# Designing a minibinder against endoribonuclease YbeY

The starting design is an 89-residue minibinder that lays its third helix along the target and pairs a short strand with one of the target's own. Its first helix supplies further contacts, and its C-terminal tail reaches the target's helices. The target is endoribonuclease YbeY from Spirochaetota, and the sequence given may be one domain of it.

Target sequence: MPNNIDVRCNNDGEYRDWMVNVAPFVQTVLDKLGLDRWELSVMFCRDDYIAELNKQYRYIEGPTDILSFEQGDEYVGDDNETWFTAGDLVISIDSLADNAKQFSVSENEELKRLLIHGILHLNGMDHTTNDTDEEMLQVQEKILAGFSGEVIIKD

Starting binder sequence: MLEELRRLFIELFNLLKNGEPEEKIFKVMEEIAENIRDLLEEYKDDEGALRQIYMALRGYGKRLEKILERIAAGGEDDERRVYVYDYDQ

Backbone model:
């Protein structure tokens, strides 16, 4: 199923060899969810950059692990089909590592969780708390369980 | 499985954006409802398919909301809204 997934770093020094595996993983998630003709980007950065975005767009001081910028616009692509500009995901590699350590999970598992979380937001879902009773977070964890064998970041 | 549902919602969105007659809009809404009913009946025991149907309906619902907001604002929406979320857990 066609999707357009762009993966990049804010700066070259943030590049990691495993980042080549991100677009294939995102494509596999979108396929599993029956989502196609999405245009989205994933950008990796550090805490200082994402903190600037967090302050600018959410008026909150400090870094966070992921920001999801939902667009949801439509256009007719070169294949004469309707495409959706789903939006952009911005992920701090610093917060990814810190949160994986804090939650006692691998960076691989935490990255998969963040990507799925962002995809659900780009599909128009939301949550008001981080309570495990939130519908979006329950859906997120069920989806993540289906990808337990997928590896983005090798140990 | 979702191709007809997608076509119907895209048709609905276009009819709304173009200010088409209420009768055309209502007819497409009826076709959407029937398609959803057929999907739920055919896939009632298929958790994966039901999840895909759920994801599609959530996405189309959000897009419908955005279209109706633009219509309620008088059709003049020179600024695109960008929703920003985090996961800070």
């Amino acid at each position: 199923m066609p999707n357009n997934i762009d993966v990049r770093c804010n700066n070259d020094g943030e590049y990691r060899d495993w980042m080549v595996n991100v677009a294939p993983f995102v494509q596999t998630v979108l396929d599993k969810l029956g989502l196609d003709r999405w245009e989205l980007s994933v950008m990796f950065c550090r805490d200082d950059y994402i903190a600037e975005l967090n302050k600018q767009y959410r008026y909150i001081e400090g870094p966070t692990d992921i920001l999801s910028f939902e667009q949801g616009d439509e256009y007719v692509g070169d294949d004469n089909e309707t495409w959706f500009t789903a939006g952009d995901l911005v992920i701090s590699i610093d917060s990814l590592a810190d949160n994986a350590k804090q939650f006692s999970v691998s960076e691989n598992e935490e990255l998969k969780r963040l990507l799925i979380h962002g995809i659900l937001h780009l599909n128009g879902m939301d949550h008001t708390t981080n309570d495990t009773d939130e519908e979006m977070l329950q859906v997120q964890e069920k989806i993540l369980a289906g990808f337990s064998g997928e590896v983005i970041i090798k140990d | 499985m979702l191709e007809e549902l997608r076509r119907l919602f895209i048709e609905l969105f276009n009819l709304l954006k173009n200010g088409e007659p209420e009768e055309k809009i209502f007819k497409v809404m009826e076709e959407i409802a029937e398609n959803i009913r057929d999907l739920l009946e055919e896939y009632k025991d298929d958790e994966g398919a039901l999840r895909q149907i759920y994801m599609a309906l959530r996405g189309y619902g959000k897009r419908l909301e955005k279209i109706l907001e633009r219509i309620a604002a008088g059709g003049e929406d020179d600024e695109r809204r960008v929703y920003v979320y985090d996961y800070d857990q």

All structures and binding outcomes here are computational estimates, and none has been measured. Each mutant is compared with its parent, the best design up to that point.

## The third helix against the target's Leu33

Would Met55Leu be a step backward for this binder?

Prediction: Yes, modelled binding worsens. In the parent, Met55 on the third helix rests against the target's Leu33, Leu120, Asn123 and Met125, and its backbone hydrogen-bonds to Asn123. The mutant cannot be placed reliably on the target. Leucine is also hydrophobic, so the difficulty may lie in its shorter, branched shape.

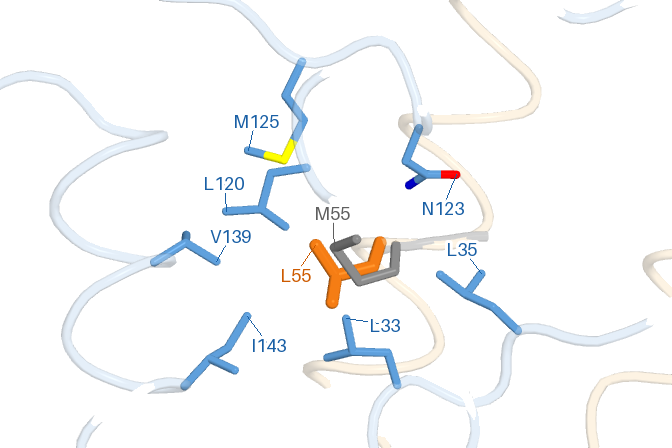
Met55Leu is overlaid on the parent's pose, with the old side chain gray, the new one orange, and target residues including Leu33, Leu120 and Met125 blue. These views use one predicted model apiece and draw its polar contacts as dashes; some don't hold up in repeat predictions, and the text doesn't count them.

Does Gln52Val compromise binding relative to the parent?

Prediction: Yes, binding is expected to suffer. Gln52, a turn earlier on the same helix, hydrogen-bonds to the backbone of the target's Lys32 and lies against its Leu33 and Gly34. No dependable complex emerges with valine, which probably lacks both the reach and the polar tip this spot needs.

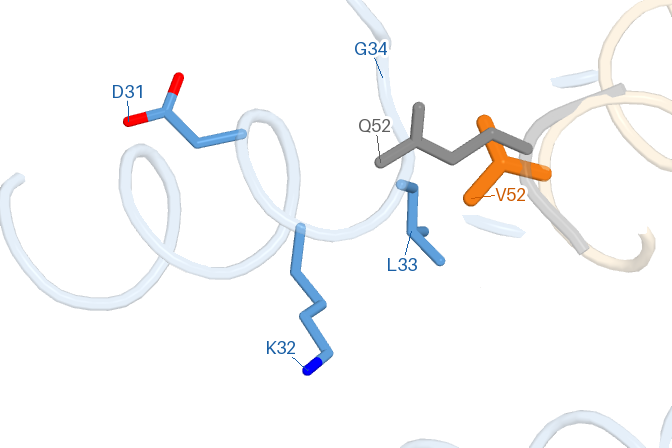
Gln52Val is overlaid on the parent's pose beside the target's Asp31, Lys32, Leu33 and Gly34.

Would Arg51Gly count as an affinity-maturing substitution?

Prediction: No, it erodes computed affinity. The binder's neighbouring Arg51 only grazes the target's Leu33, Lys142 and Ile143, yet with glycine the binding mode becomes uncertain. Such light contacts explain little, though glycine may leave that surface uncovered or loosen the helix.

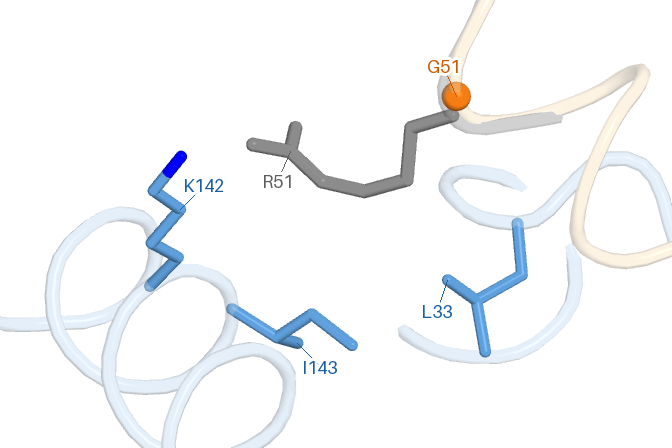
Arg51Gly is shown near the target's Leu33, Lys142 and Ile143.

## The tail, the strand and the third helix

Suppose Gln89Arg were present. Would this design become a poorer binder?

Prediction: No, it is modelled as a far better one. At the tip of the tail, Gln89 simply leans on the target's Phe103. Arginine keeps that contact, lies along the target's Glu110 and Arg113, forms a salt bridge with Glu110, and makes a backbone hydrogen bond to the target's Asp65. Pairing with the acid plausibly outweighs repulsion from Arg113, although contacts shift elsewhere too. Gln89Arg is carried forward.

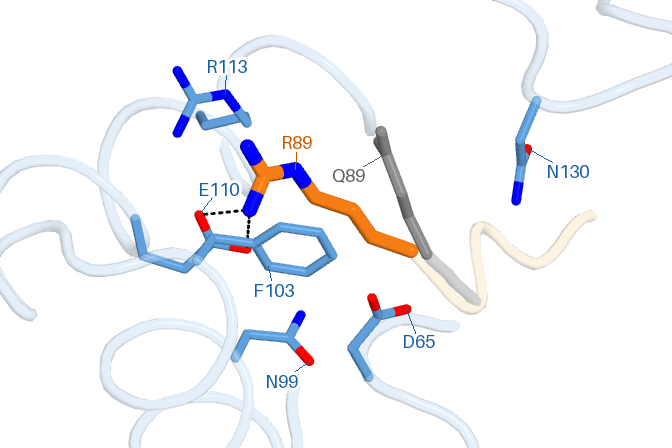
Gln89Arg is shown with the target's Asp65, Phe103, Glu110 and Arg113.

Which direction does affinity move with Arg51Lys?

Prediction: Sharply downward, as computed. In this parent, Arg51 on the third helix rests on the target's Leu33, whereas the lysine mutant finds no convincing placement. Positive charge alone appears insufficient, and arginine's broad, flat end may cover the leucine better.

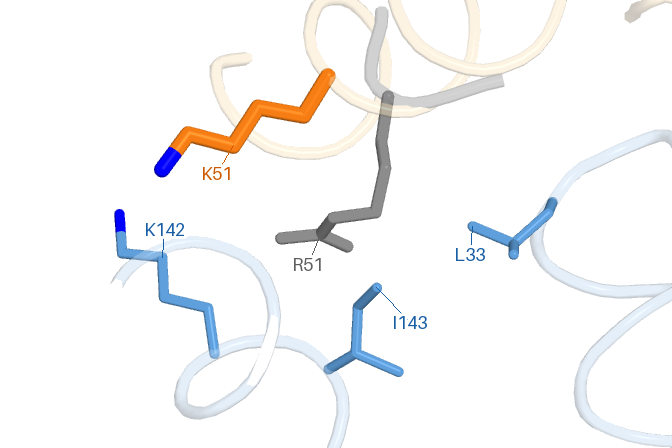
Arg51Lys appears beside the target's Leu33, Lys142 and Ile143.

How would you characterise the joint impact of Tyr85Asn and Asp86Glu on the bound state?

Prediction: The modelled bound state is destabilised. On the binder's strand, Tyr85 pairs with the backbone of the target's Ser68, contacts its Ser68, Glu70, His121 and Asp126, and hydrogen-bonds to Glu70. Asparagine retains only the backbone pairing and the His121 contact. Next door, Glu86 preserves the salt bridge that Asp86 makes with the target's Arg58. Losing the ring seems the likelier cause, but neither substitution is tested alone.

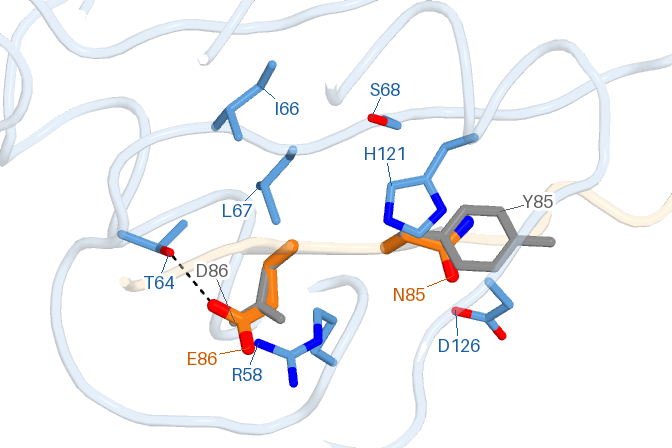
Tyr85Asn and Asp86Glu are shown with the target's Arg58, Thr64, Ser68, His121 and Asp126.

Would Tyr87Gln set this binder back?

Prediction: Yes, predicted binding worsens. Tyr87 in the tail nestles among the target's Arg113, Leu114, His117, Asn130, Leu137 and Gln140, with hydrogen bonds to Asn130 and Gln140. Glutamine holds no lasting contact there, suggesting that the site wants aromatic bulk as well as a polar tip.

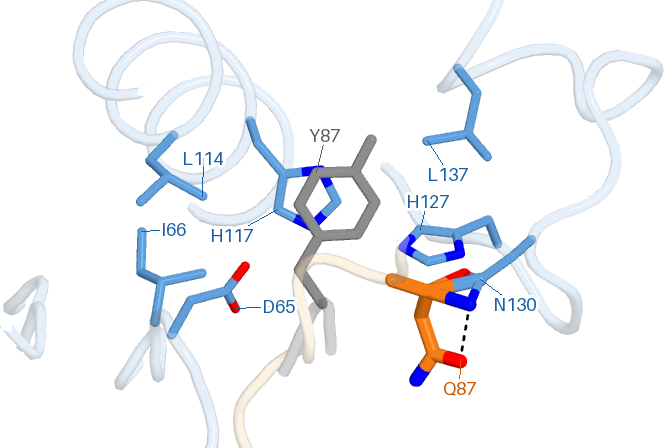
Tyr87Gln is shown among the target's Leu114, His117, Asn130 and Leu137.

Does Lys66Arg compromise binding compared with the parent?

Prediction: No, it is a computed improvement. Lys66 on the third helix forms a salt bridge with the target's Glu70 and a hydrogen bond to the backbone of its Gln71. Arginine keeps only the salt bridge, while the binder's Val82 gains contact with Gln71. Arginine's forked end may suit the carboxylate better, but the contacts do not clearly explain the gain. Lys66Arg joins the parent.

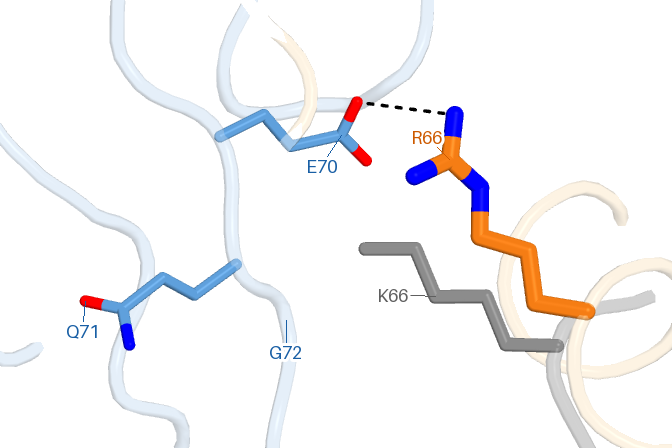
Lys66Arg appears beside the target's Glu70, Gln71 and Gly72.

## The helices and the loop before the strand

Would Lys17Leu together with Val82Ile mature affinity?

Prediction: No, the pair severely erodes predicted affinity. Lys17 on the first helix forms a salt bridge with the target's Glu74, and leucine offers no stable contact in its place. In the loop, Ile82 touches the target's Phe69 and Gln71 just as valine does. The binder's Arg51 and Tyr54 also lose their packing against the target. The missing salt bridge is a plausible cause, but isoleucine's extra bulk cannot be excluded.

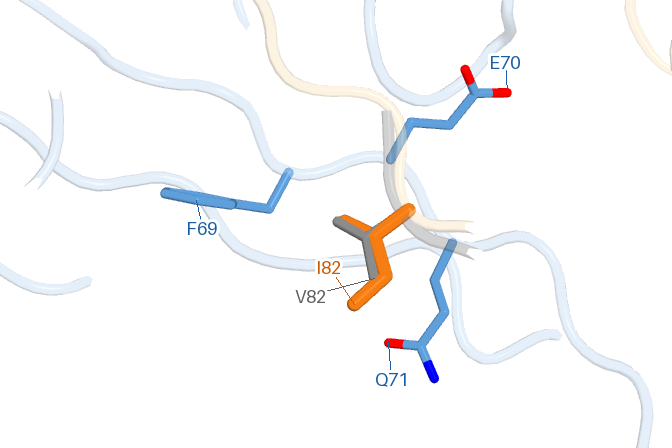
Val82Ile is shown with the target's Phe69, Glu70 and Gln71.

Suppose the binder carried Gln52Asn. Would it bind more poorly?

Prediction: Yes, it is expected to bind far more poorly. Asparagine on the third helix keeps the hydrogen bond to the backbone of the target's Lys32 and the contact with Leu33, but no longer meets the target's Gly34. Together with the valine mutant, this suggests that glutamine's length matters, although so small a change hardly explains so large a loss.

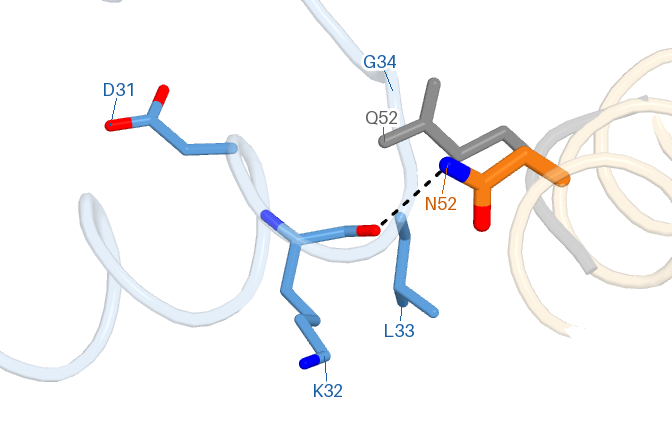
Gln52Asn appears beside the target's Asp31, Lys32, Leu33 and Gly34.

Which way does affinity move with Arg6Glu?

Prediction: Modelled affinity falls steeply. Arg6 on the first helix forms a salt bridge with the target's Asp36, hydrogen-bonds to the backbone of its Thr82, and lies against its Arg37 despite their like charges. With glutamate, no trustworthy arrangement of the complex is found. A shorter, acidic side chain would probably repel Asp36 and forfeit the hydrogen bond.

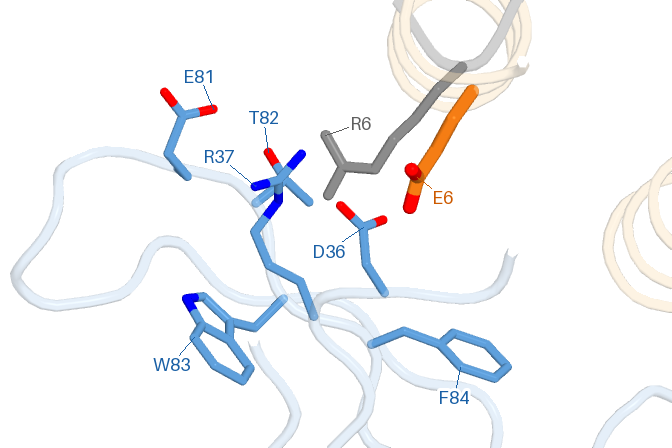
Arg6Glu is shown near the target's Asp36, Arg37 and Thr82.

What does the binder substitution Arg58Ile do to the bound state?

Prediction: The computed bound state is stabilised. The binder's Arg58, on the third helix, contacts the target's Met125 and forms a salt bridge with its Glu135. Isoleucine merely brushes the target's Asn123, Gly124 and Met125, and the binder's Arg6 loses its salt bridge as well. The contacts do not account for the gain, though a compact hydrophobic residue may sit more comfortably beside methionine. Arg58Ile is carried forward.

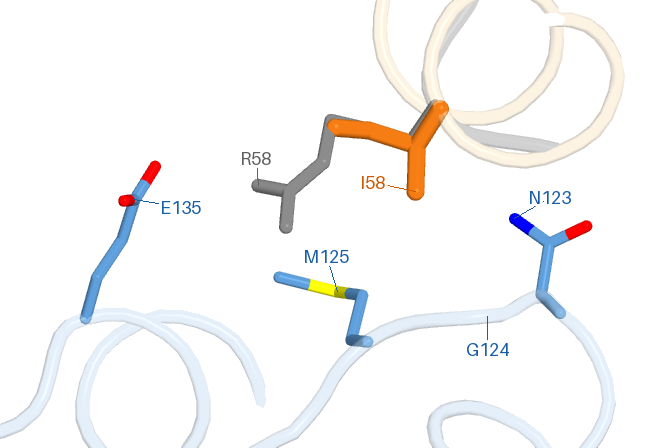
Arg58Ile is shown with the target's Asn123, Gly124, Met125 and Glu135.

Would Met55Ala be a step backward?

Prediction: Yes, predicted binding worsens greatly. In this parent, Met55 reaches from the third helix to the target's Leu33 and Leu120 and keeps its backbone hydrogen bond to Asn123. The alanine mutant has no well-defined position on the target. Since leucine also falls short, this hydrophobic patch seems to need methionine's length and flexibility.

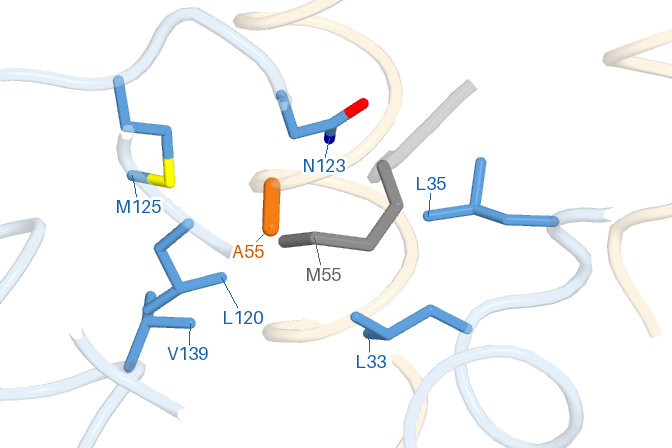
Met55Ala appears among the target's Leu33, Leu120, Asn123 and Met125.

Does Arg81Gln compromise binding relative to the parent?

Prediction: No, computed binding roughly matches it. Arg81, in the loop before the strand, only skims the target's Glu70 and Gln71, and glutamine makes no persistent contact. Nearby packing shifts, but there is apparently little to lose at this position. The parent keeps Arg81.

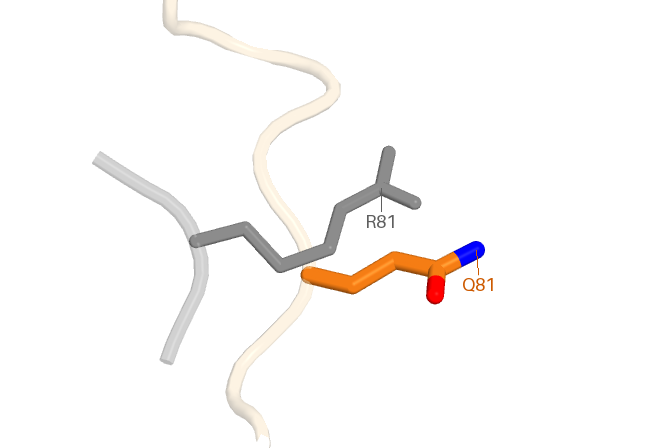
Arg81Gln is shown with no target residue close enough to draw.

## The target's Lys32 region and the strand's flanks

Would Gly48Asp combined with Arg51Phe be an affinity-maturing change?

Prediction: Yes, the pair matures modelled affinity. Both sit on the third helix. Where Gly48 has no regular partner, aspartate forms a salt bridge with the target's Lys32. Where Arg51 rests on the target's Leu33 alone, phenylalanine also covers its Val139 and Ile143, a hydrophobic surface well suited to a ring. The binder's Ile58 also settles against the target's Gly124 and Met125. This mutant cannot divide the credit, and both substitutions are carried forward.

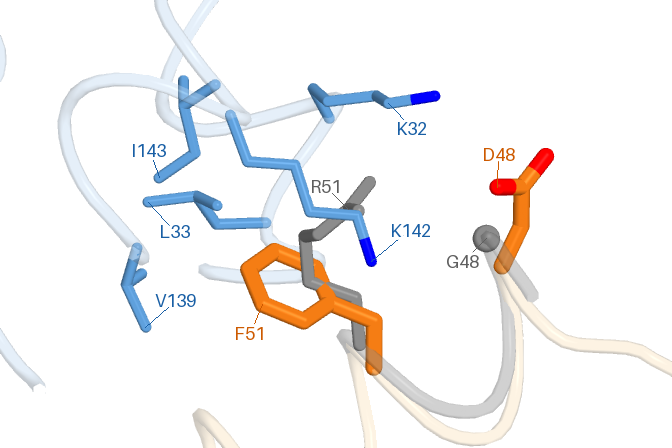
Gly48Asp and Arg51Phe are shown with the target's Lys32, Leu33, Val139 and Ile143.

Suppose Asp86His were present. Would the design become a poorer binder?

Prediction: No, it is expected to be about as good as before. Asp86 on the strand contacts the target's Thr64 and forms a salt bridge with the target's Arg58. Histidine lies against that arginine and hydrogen-bonds to it, while the binder's Asp88 takes over the salt bridge, which may compensate. The parent retains Asp86.

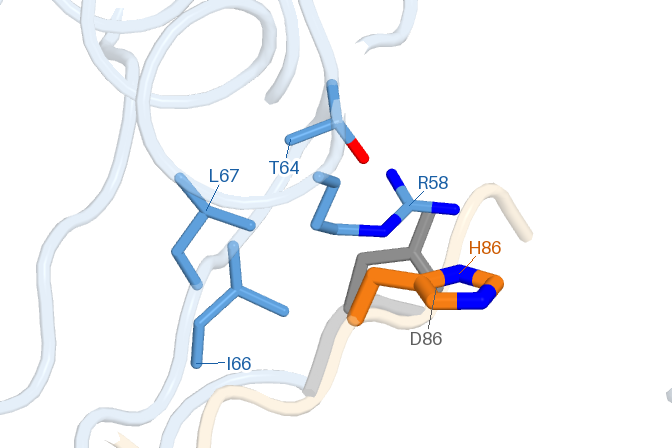
Asp86His appears beside the target's Arg58, Thr64, Ile66 and Leu67.

In which direction does Asp48Glu move affinity?

Prediction: Nowhere to speak of; computed affinity stays put. Either acid reaches from the third helix to form a salt bridge with the target's Lys32, so the extra length seems unimportant. Asp48 stays.

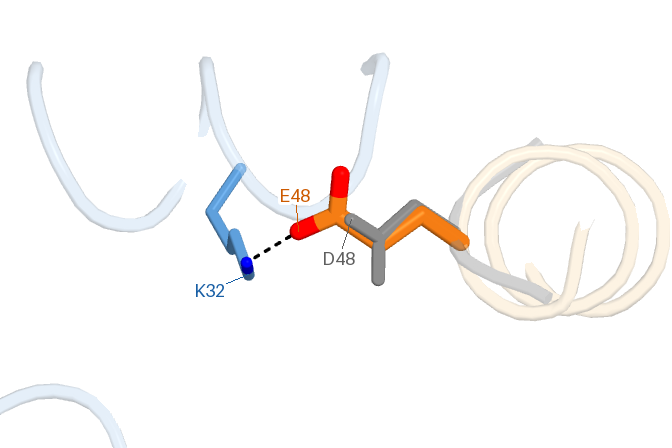
Asp48Glu is shown with the target's Lys32.

How would you describe the effect of Asp48Ala and Arg80Asn on the bound state?

Prediction: The modelled bound state is essentially unaltered. Alanine gives up the third helix's salt bridge to the target's Lys32, and asparagine loses the faint contact that Arg80 in the loop makes with the target's Gln71 and Asp73. Unless the two effects cancel, the salt bridge is dispensable, which points to Phe51 as the likelier source of the earlier paired gain. Neither substitution is kept.

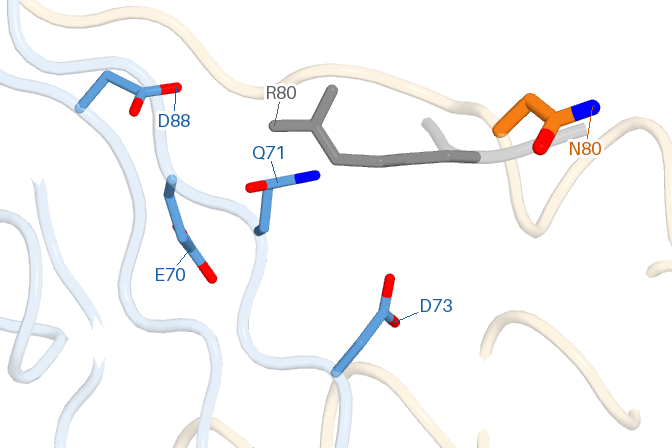
Arg80Asn is shown near the target's Glu70, Gln71 and Asp73.

## The whole interface

The best design carries Gly48Asp, Arg51Phe, Arg58Ile, Lys66Arg and Gln89Arg, and is predicted to bind far better than the starting design.

Final binder sequence: MLEELRRLFIELFNLLKNGEPEEKIFKVMEEIAENIRDLLEEYKDDEDALFQIYMALIGYGKRLERILERIAAGGEDDERRVYVYDYDR

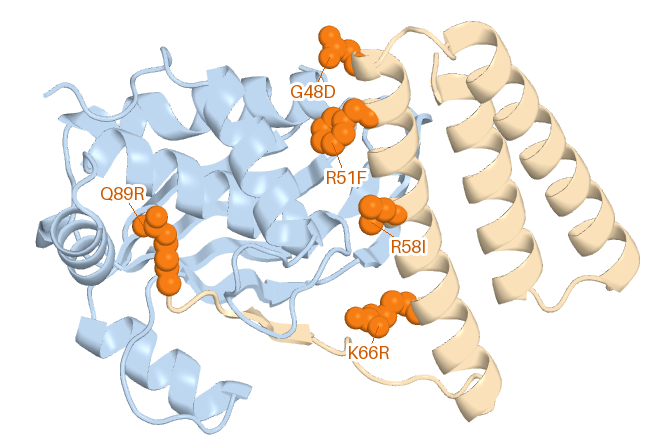
The final complex shows the target in pale blue and the binder in pale orange, with side chains that differ from the start as orange spheres.

On the third helix, the predictions favor broad hydrophobic coverage around the target's Leu33: methionine at binder position 55 and, probably, phenylalanine at 51 to reach the target's Val139 and Ile143. Between them, position 52 does best with glutamine, whose long polar side chain meets the target's backbone. Farther along, isoleucine is preferred to arginine at 58, and arginine to lysine at 66, opposite the target's Glu70.

In the strand and tail, they favor tyrosine at 87 and arginine at 89, which pairs with the target's Glu110. On the first helix they favor arginine at 6, near the target's Asp36 and Thr82. The binder's Tyr85, Lys17 and Val82 also look worth keeping, although that evidence comes from paired substitutions. Binder positions 48, 80, 81 and 86 appear more forgiving.

The changes to avoid, by these predictions, are shorter side chains at 52 or 55, glycine or lysine at 51, an acid at 6, and loss of the ring at 87.